Researcher: A tyrosine with a second tyrosine beside it marks a loop on our target, large ribosomal subunit protein eL30.

The target sequence is: MVAAKKTKKSLESINSRLQLVMKSGKYVLGYKQTLKMIRQGKAKLVILANNCPALRKSEIEYYAMLAKTGVHHYSGNNIELGTVCGKYYRVCTLAIIDPGDSDIIRSMPEQTGEK

The starting 94-residue minibinder is: GEDDEAFLDELEARRQEPGEQAFAEMMLELIERFPELPEEFARVFRQMERRSPPEPPTPAQQERYNAMLDRMLEELERNGHAEFARRFRDRFDQ

Co-folded model of the target and the binder:
């Protein structure tokens, strides 16, 4: 929990990039739809809330590894992730299919393969 | 049954749509399918649908509406629809 509450500019940057995906891109919400998109090779990036159950997190990570899909562990909980996505309900898992105008995939420090 | 799965498929597809009105419509469809649910829930979502709000929800609003959804599912469990509530949660809480 390095960024316990928020990483100042990082969180604001990813939140804005997510909002742009919601406006201009394509995505799916929820564990089942996310797995479906991963298995079909359509998921470009998967976002997991910080309170995603460990079993679900492990399953997503496993299938994402097989499909070579990046996984980002969002620093906020499912309520905060849902809010950033502009939804009236909590979002624990989502998959980005097409980032649209957003550079969210390129902008991920962990996503770019930092070792 | 199979009717429940088709209904849940429709709700999940609506969940993927952009905008706040999709959420209100989803909740109203749930209430229409299960008349055991208190009218109080319908009043909230009809008001939400009419306002045409331009703004995304705040965390407090989101928490309020999630609590209401949880209450609706608990009511369904108590009124003989526990299998449907379990299937709903399997699709929407993960």
């Amino acid at each position: 929990m390095v960024a316990a509450k928020k990483t100042k500019k990082s969180l604001e940057s990813i939140n804005s990039r997510l909002q742009l995906v919601m406006k201009s891109g394509k995505y799916v919400l929820g564990y089942k739809q996310t797995l479906k998109m991963i298995r079909q090779g359509k998921a470009k990036l998967v976002i997991l809330a910080n309170n995603c159950p460990a079993l679900r997190k492990s399953e997503i990570e496993y299938y994402a590894m097989l499909a070579k899909t990046g996984v980002h562990h969002y620093s906020g909980n499912n309520i905060e992730l849902g809010t950033v996505c502009g939804k009236y309900y909590r979002v624990c898992t989502l998959a980005i299919i097409d980032p649209g105008d957003s550079d969210i995939i390129r902008s991920m420090p962990e996503q770019t393969g930092e070792k | 049954g199979e009717d429940d799965e088709a209904f849940l498929d429709e709700l999940e597809a609506r969940r993927q749509e952009p905008g706040e009105q999709a959420f209100a419509e989803m909740m109203l469809e749930l209430i229409e399918r299960f008349p055991e649910l208190p009218e109080e829930f319908a009043r909230v979502f009809r008001q939400m649908e009419r306002r045409s709000p331009p703004e995304p929800p705040t965390p407090a609003q989101q928490e309020r509406y999630n609590a209401m959804l949880d209450r609706m599912l608990e009511e369904l469990e108590r009124n003989g629809h526990a299998e449907f509530a379990r299937r709903f949660r399997d699709r929407f809480d993960q």

How do they meet?

Modeller: The binder gathers around target Tyr88 and Tyr89, in the loop from Gly86 to Arg90. Every structure here is modelled, and every binding outcome is a prediction drawn from that model, not a measurement. Each round mutates the template, the best design so far.

Researcher: What does Glu20Trp/Pro57Gln/Asn66Asp do? Binder Glu20 and Pro57 touch target Tyr88, and binder Asn66 hydrogen-bonds to target Arg90.

Modeller: The variant is predicted to bind far more weakly. No reliable pose emerges, and no single mutation can be blamed.

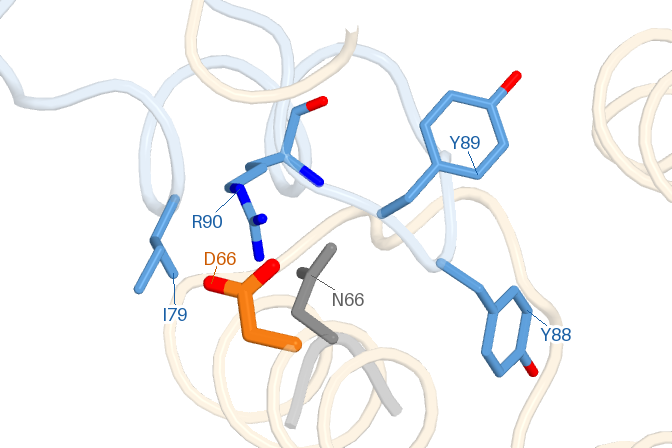
Asn66Asp is overlaid on the earlier pose, with the old side chain gray, the new orange, and target Ile79, Tyr88, Tyr89 and Arg90 blue. Dashes in these pictures mark polar contacts in a single prediction; the description keeps to bonds found in a majority of the models.

Researcher: And Gln94Trp? The glutamine hydrogen-bonds to target Tyr31 and Arg56.

Modeller: Predicted binding hardly changes, so the template stays. Tryptophan lies against target Tyr89 and Arg90, perhaps trading one set of contacts for a comparable one.

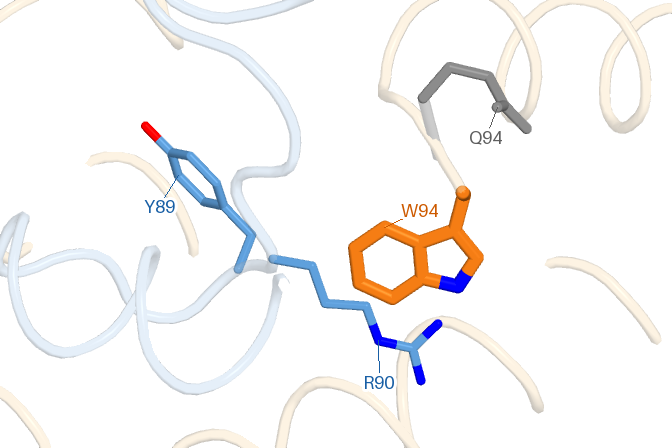
Gln94Trp appears in the new pose beside target Tyr89 and Arg90.

Researcher: Binder Glu12 only grazes target Gln33. What about Glu12Asn?

Modeller: The predicted effect is negative, and the pose is uncertain. So faint a contact doesn't explain that.

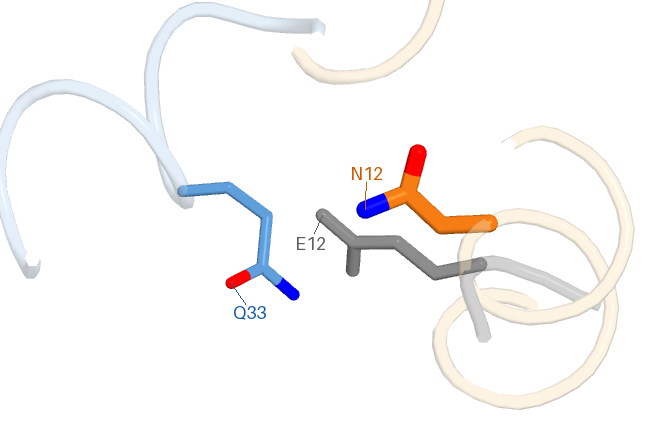
Glu12Asn is shown near target Gln33.

Researcher: Gln62Ser, in helix 4? The glutamine touches target Ile79, Thr83 and both loop tyrosines, and hydrogen-bonds to the loop's backbone.

Modeller: This is predicted to bind far more tightly and becomes the template. Serine hydrogen-bonds to target Thr83, which binder Pro57 now also touches. A smaller side chain may let the helix settle more comfortably against the target.

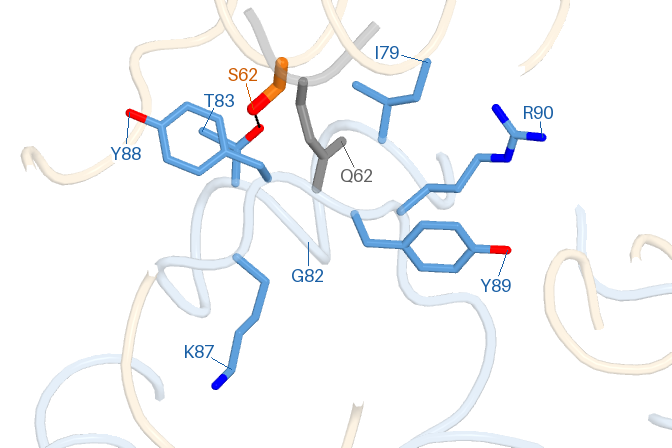
Gln62Ser is shown among target Ile79, Thr83, Tyr88 and Tyr89.

Researcher: What about Arg15Gly/Pro59Arg/Phe92Leu? The arginine rests on target Leu29 and Tyr89, the proline on target Thr83, and the phenylalanine brushes target Arg90.

Modeller: Predicted binding is weaker. Binder Arg59 forms a salt bridge with target Glu80, but glycine offers only a backbone hydrogen bond, and binder Asn66 loses one to target Arg90. The three mutations' effects can't be separated.

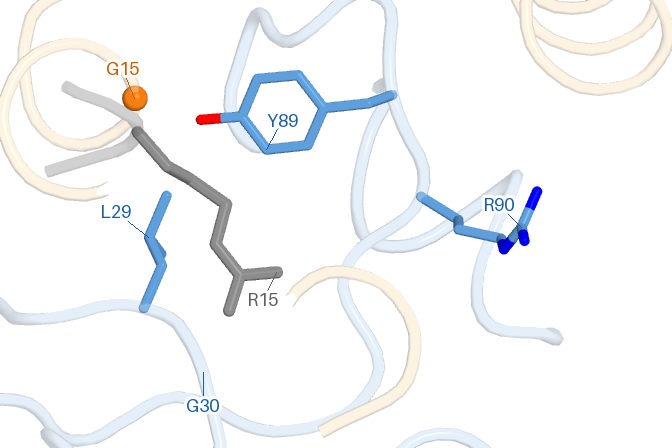
Arg15Gly appears beside target Leu29 and Tyr89.

Researcher: And Tyr65Phe, where the binder's tyrosine leans on target Tyr88?

Modeller: The predicted effect is positive, and the mutation is carried forward. Phenylalanine contacts both target Tyr88 and Tyr89. Without a hydroxyl needing water or a polar partner, the ring probably suits this aromatic patch better.

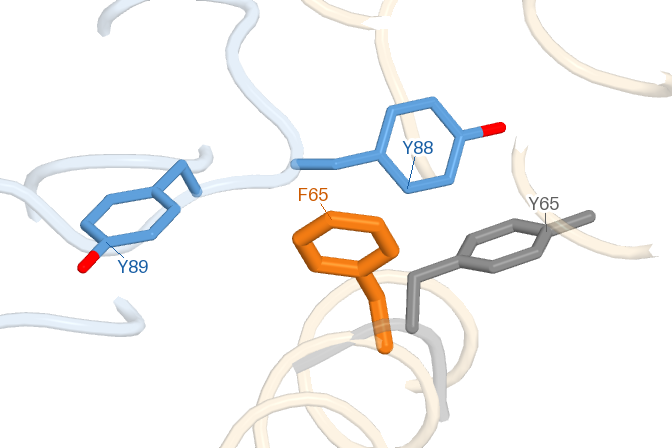
Tyr65Phe is shown with target Tyr88 and Tyr89.

Researcher: Glu17Gln/Asn66Ile/Arg91Asp? The glutamate's backbone bonds to target Lys87, the asparagine bonds to the backbone of target Tyr88 and Arg90, and the arginine sits near target Lys32, another positive charge.

Modeller: Together they are predicted to bind more weakly. Aspartate gains a salt bridge with target Lys32, but isoleucine cannot make asparagine's side-chain hydrogen bonds, and glutamine scarcely reaches target Lys87. Those losses may outweigh the gain.

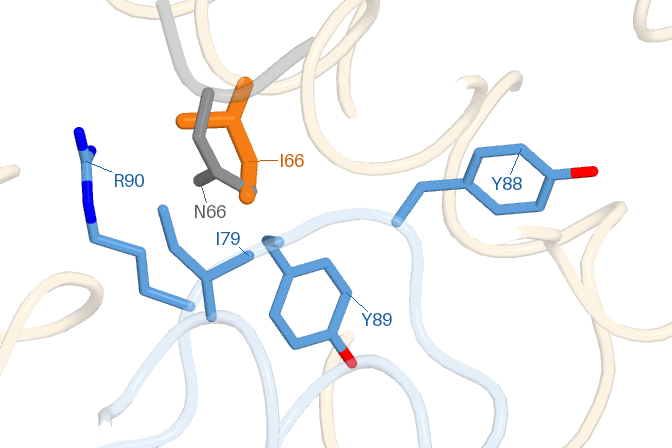
Asn66Ile appears among target Ile79, Tyr88, Tyr89 and Arg90.

Researcher: What follows from Pro57Arg/Phe65Met/Phe92Arg? The proline lies along target Gly86 to Tyr88, and both phenylalanines touch target Tyr89.

Modeller: The predicted effect is strongly negative, with no dependable pose. Replacing three rings with flexible chains may dismantle the surface that cradles the loop.

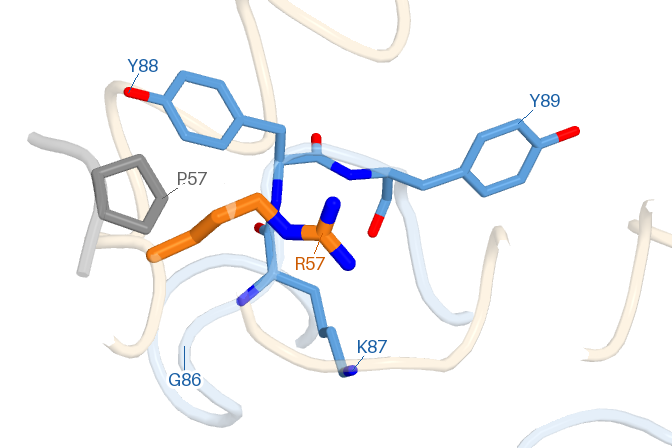
Pro57Arg is overlaid on the earlier pose beside target Gly86 to Tyr89.

Researcher: And Arg15His? The arginine touches target Tyr89, and its backbone bonds to target Lys87.

Modeller: Much weaker binding is predicted. Histidine still touches target Tyr89 and moves its backbone bond there. Binder Gln16 loses its packing against target Leu29, and binder Glu17 its bond to target Lys87, so the cost may lie in disturbed neighbours.

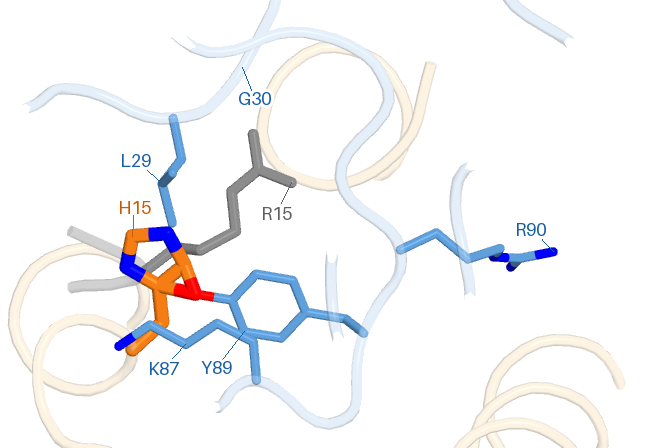
Arg15His is shown near target Leu29, Lys87 and Tyr89.

Researcher: Glu20Asn/Pro56Arg/Pro59Leu? The glutamate bonds to the backbone of target Tyr88, binder Pro56 skims target Gly86, and binder Pro59 meets target Thr83.

Modeller: The trio is predicted to bind more tightly and joins the template. Asparagine bonds to the backbone of both target Gly86 and Tyr88, arginine reaches target Gln19, and leucine covers target Ile79 and Glu80. Any of these could contribute.

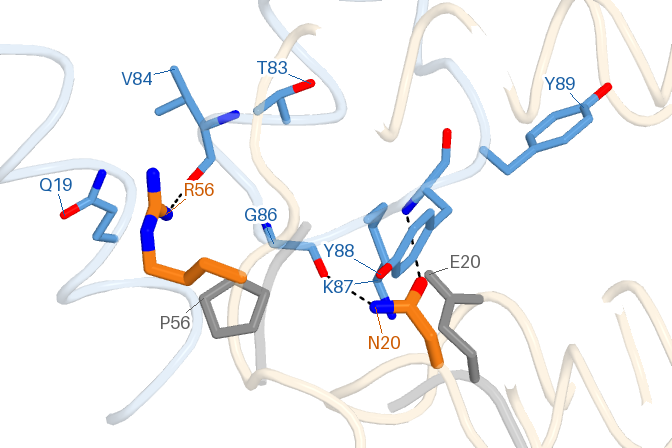
Glu20Asn and Pro56Arg appear with target Gln19, Gly86, Lys87 and Tyr88.

Researcher: Binder Gln61 has only a glancing contact with target Tyr88. What does Gln61Tyr do?

Modeller: It has a large negative predicted effect. The tyrosine contacts target Thr83, Lys87 and Tyr88, while binder Arg56 leaves target Gln19. The ring may crowd the loop, though the contacts don't clearly explain the drop.

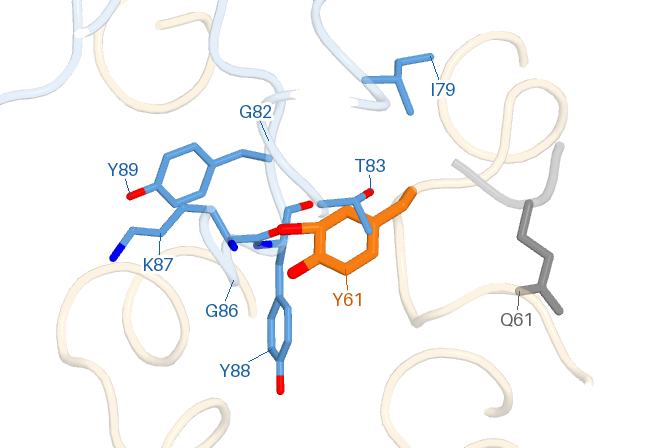
Gln61Tyr appears in the new pose among target Thr83, Lys87 and Tyr88.

Researcher: Gln16Trp/Asn66Tyr/Asp70Trp? The glutamine and asparagine hydrogen-bond to target backbone, at Leu29 and in the loop respectively, and the aspartate pairs with target Arg90.

Modeller: That variant is predicted to bind far more weakly and cannot be placed reliably. Three bulky aromatics probably fit poorly where specific polar links stood.

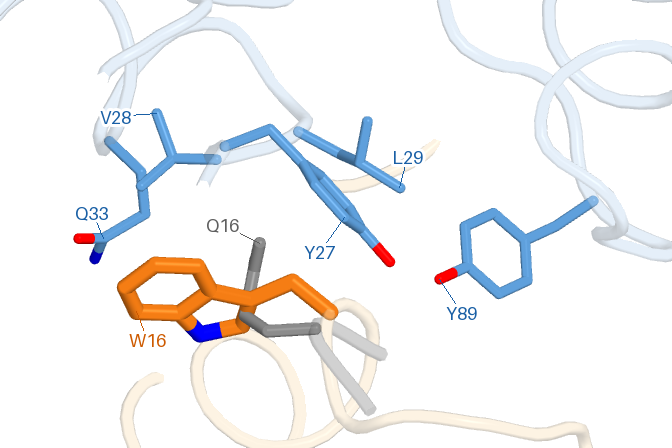
Gln16Trp is shown near target Tyr27, Leu29 and Tyr89.

Researcher: What about Met48Val, in helix 3? The methionine touches target Tyr88.

Modeller: Tighter binding is predicted, and valine enters the template. It keeps that contact, perhaps with less flexibility to lose on binding.

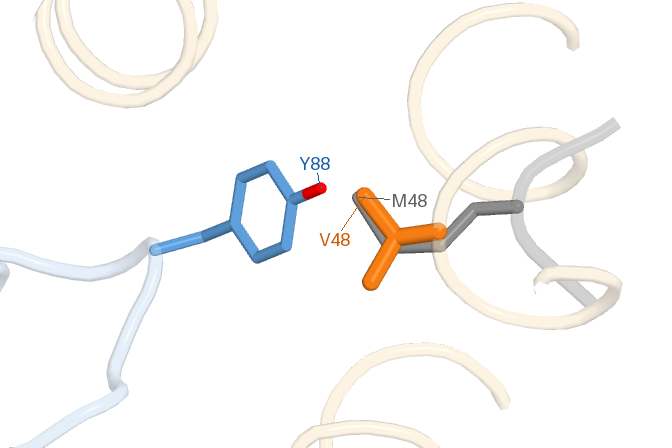
Met48Val appears beside target Tyr88.

Researcher: And Asp93Gly? The aspartate hydrogen-bonds to target Tyr89 and forms a salt bridge with target Arg90.

Modeller: The predicted effect is neutral, and the template keeps aspartate. Glycine's backbone bonds to target Asn78, and that of binder Asp90 to target Arg56, so a rearranged tail may compensate.

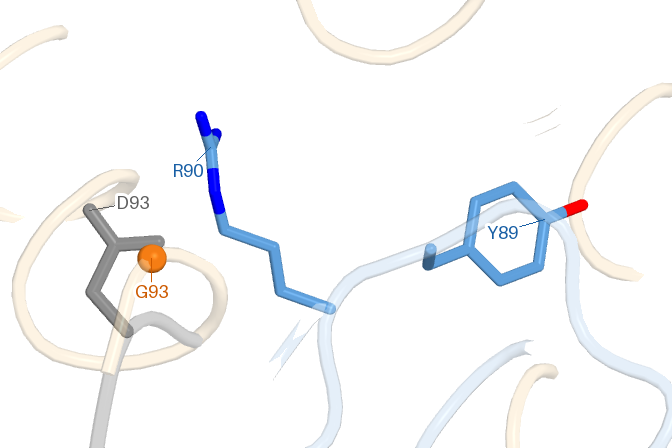
Asp93Gly is shown with target Tyr89 and Arg90.

Researcher: Asn20Phe? The asparagine bonds to the backbone of target Gly86 and Tyr88.

Modeller: Predicted binding weakens sharply. The pose shifts, and phenylalanine finds no stable partner. This suggests the position needs a polar side chain, consistent with the earlier round that included tryptophan there.

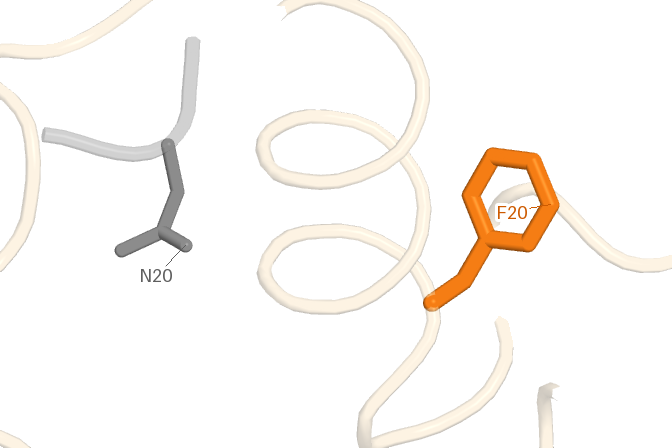
Asn20Phe is shown with the old binder laid onto the new pose.

Researcher: What about Glu12Arg? The glutamate lightly brushes target Lys32 and Gln33.

Modeller: It is predicted to bind much more weakly. Arginine makes no lasting contact, the binder moves, and binder Gln16 loses target Leu29. Since asparagine was also unfavorable, a negative charge near target Lys32 may matter.

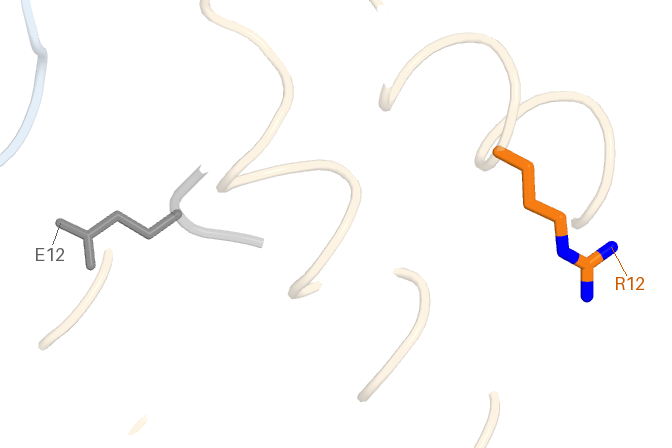
Glu12Arg is shown with the old binder laid onto the new pose.

Researcher: And Arg15Val? In this template, the arginine's contact is a backbone bond to target Lys87.

Modeller: Predicted binding is about level, so arginine stays. Valine touches target Tyr89 and bonds to it through the backbone. Arginine thus seems dispensable here. Histidine made similar contacts on an earlier template, so these alone don't explain the difference.

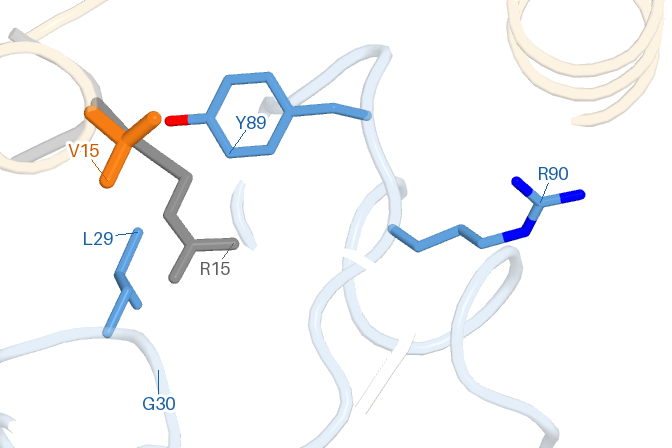
Arg15Val appears near target Leu29 and Tyr89.

Researcher: Thr58Gln? The threonine hardly reaches target Thr83.

Modeller: The predicted effect is large and negative, leaving no trustworthy pose. Contacts don't account for it. Threonine often caps the start of a helix, and may do so for helix 4.

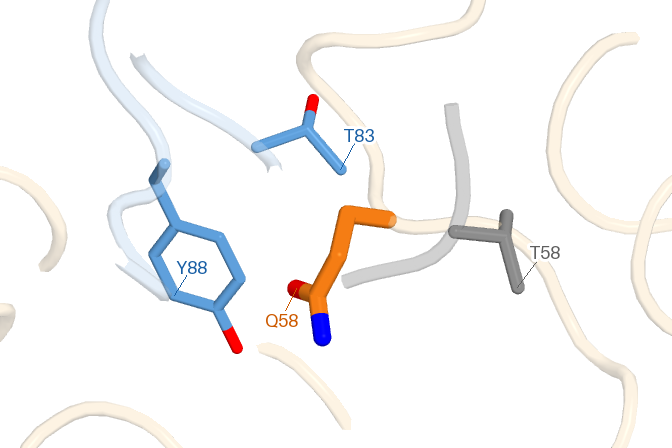
Thr58Gln is shown with target Thr83 and Tyr88.

Researcher: What does Arg91Asp do alone, given the arginine's closeness to positive target Lys32?

Modeller: The design is predicted to bind far more weakly. Aspartate touches target Lys32 and makes a backbone bond with target Tyr31, but the pose shifts, and binder Arg15 and Gln16 lose their hydrogen bonds. The reversal may favor a poorer overall arrangement.

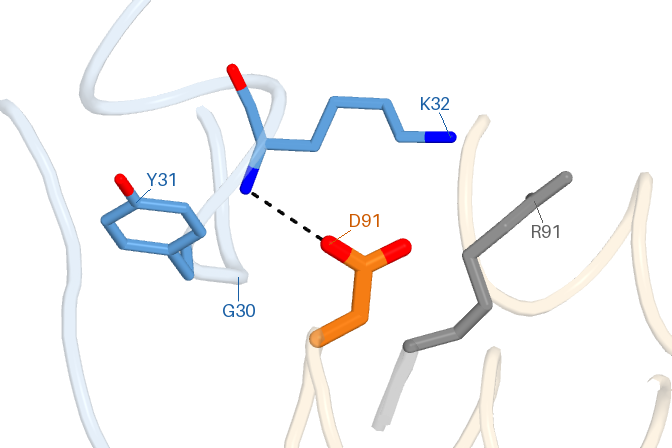
Arg91Asp appears beside target Gly30, Tyr31 and Lys32.

Researcher: Which design is best overall?

Modeller: The one carrying Glu20Asn/Met48Val/Pro56Arg/Pro59Leu/Gln62Ser/Tyr65Phe, which is predicted to bind far more tightly than the start.

Its sequence is: GEDDEAFLDELEARRQEPGNQAFAEMMLELIERFPELPEEFARVFRQVERRSPPERPTLAQSERFNAMLDRMLEELERNGHAEFARRFRDRFDQ

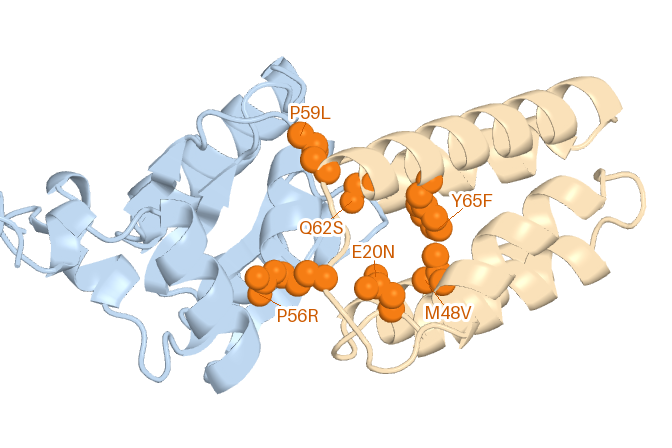
The whole final complex shows the target pale blue, the binder pale orange, and side chains that differ from the start as orange spheres.

Researcher: What does this target want from a binder?

Modeller: The predictions favor nonpolar side chains around target Tyr88 and Tyr89, supplied by binder Val48, Pro57, Phe65 and Phe92 among others. They favor a small polar residue at binder position 62, facing target Thr83. The preferred design also holds the target's backbone with amides, binder Gln16, Asn20 and Asn66, and meets target Arg90 with binder Asp70. Binder Arg56 and Leu59 extend the interface, though neither was tested alone, while positions 93 and 94 each tolerate a substitution.

On the binder, the predictions argue against aromatics at 20 and 61, histidine at 15, and giving up Glu12 or Thr58, however slight their contacts look. They also disfavor aspartate at 91: relieving an apparent charge clash is no gain if the binder loses its fit elsewhere.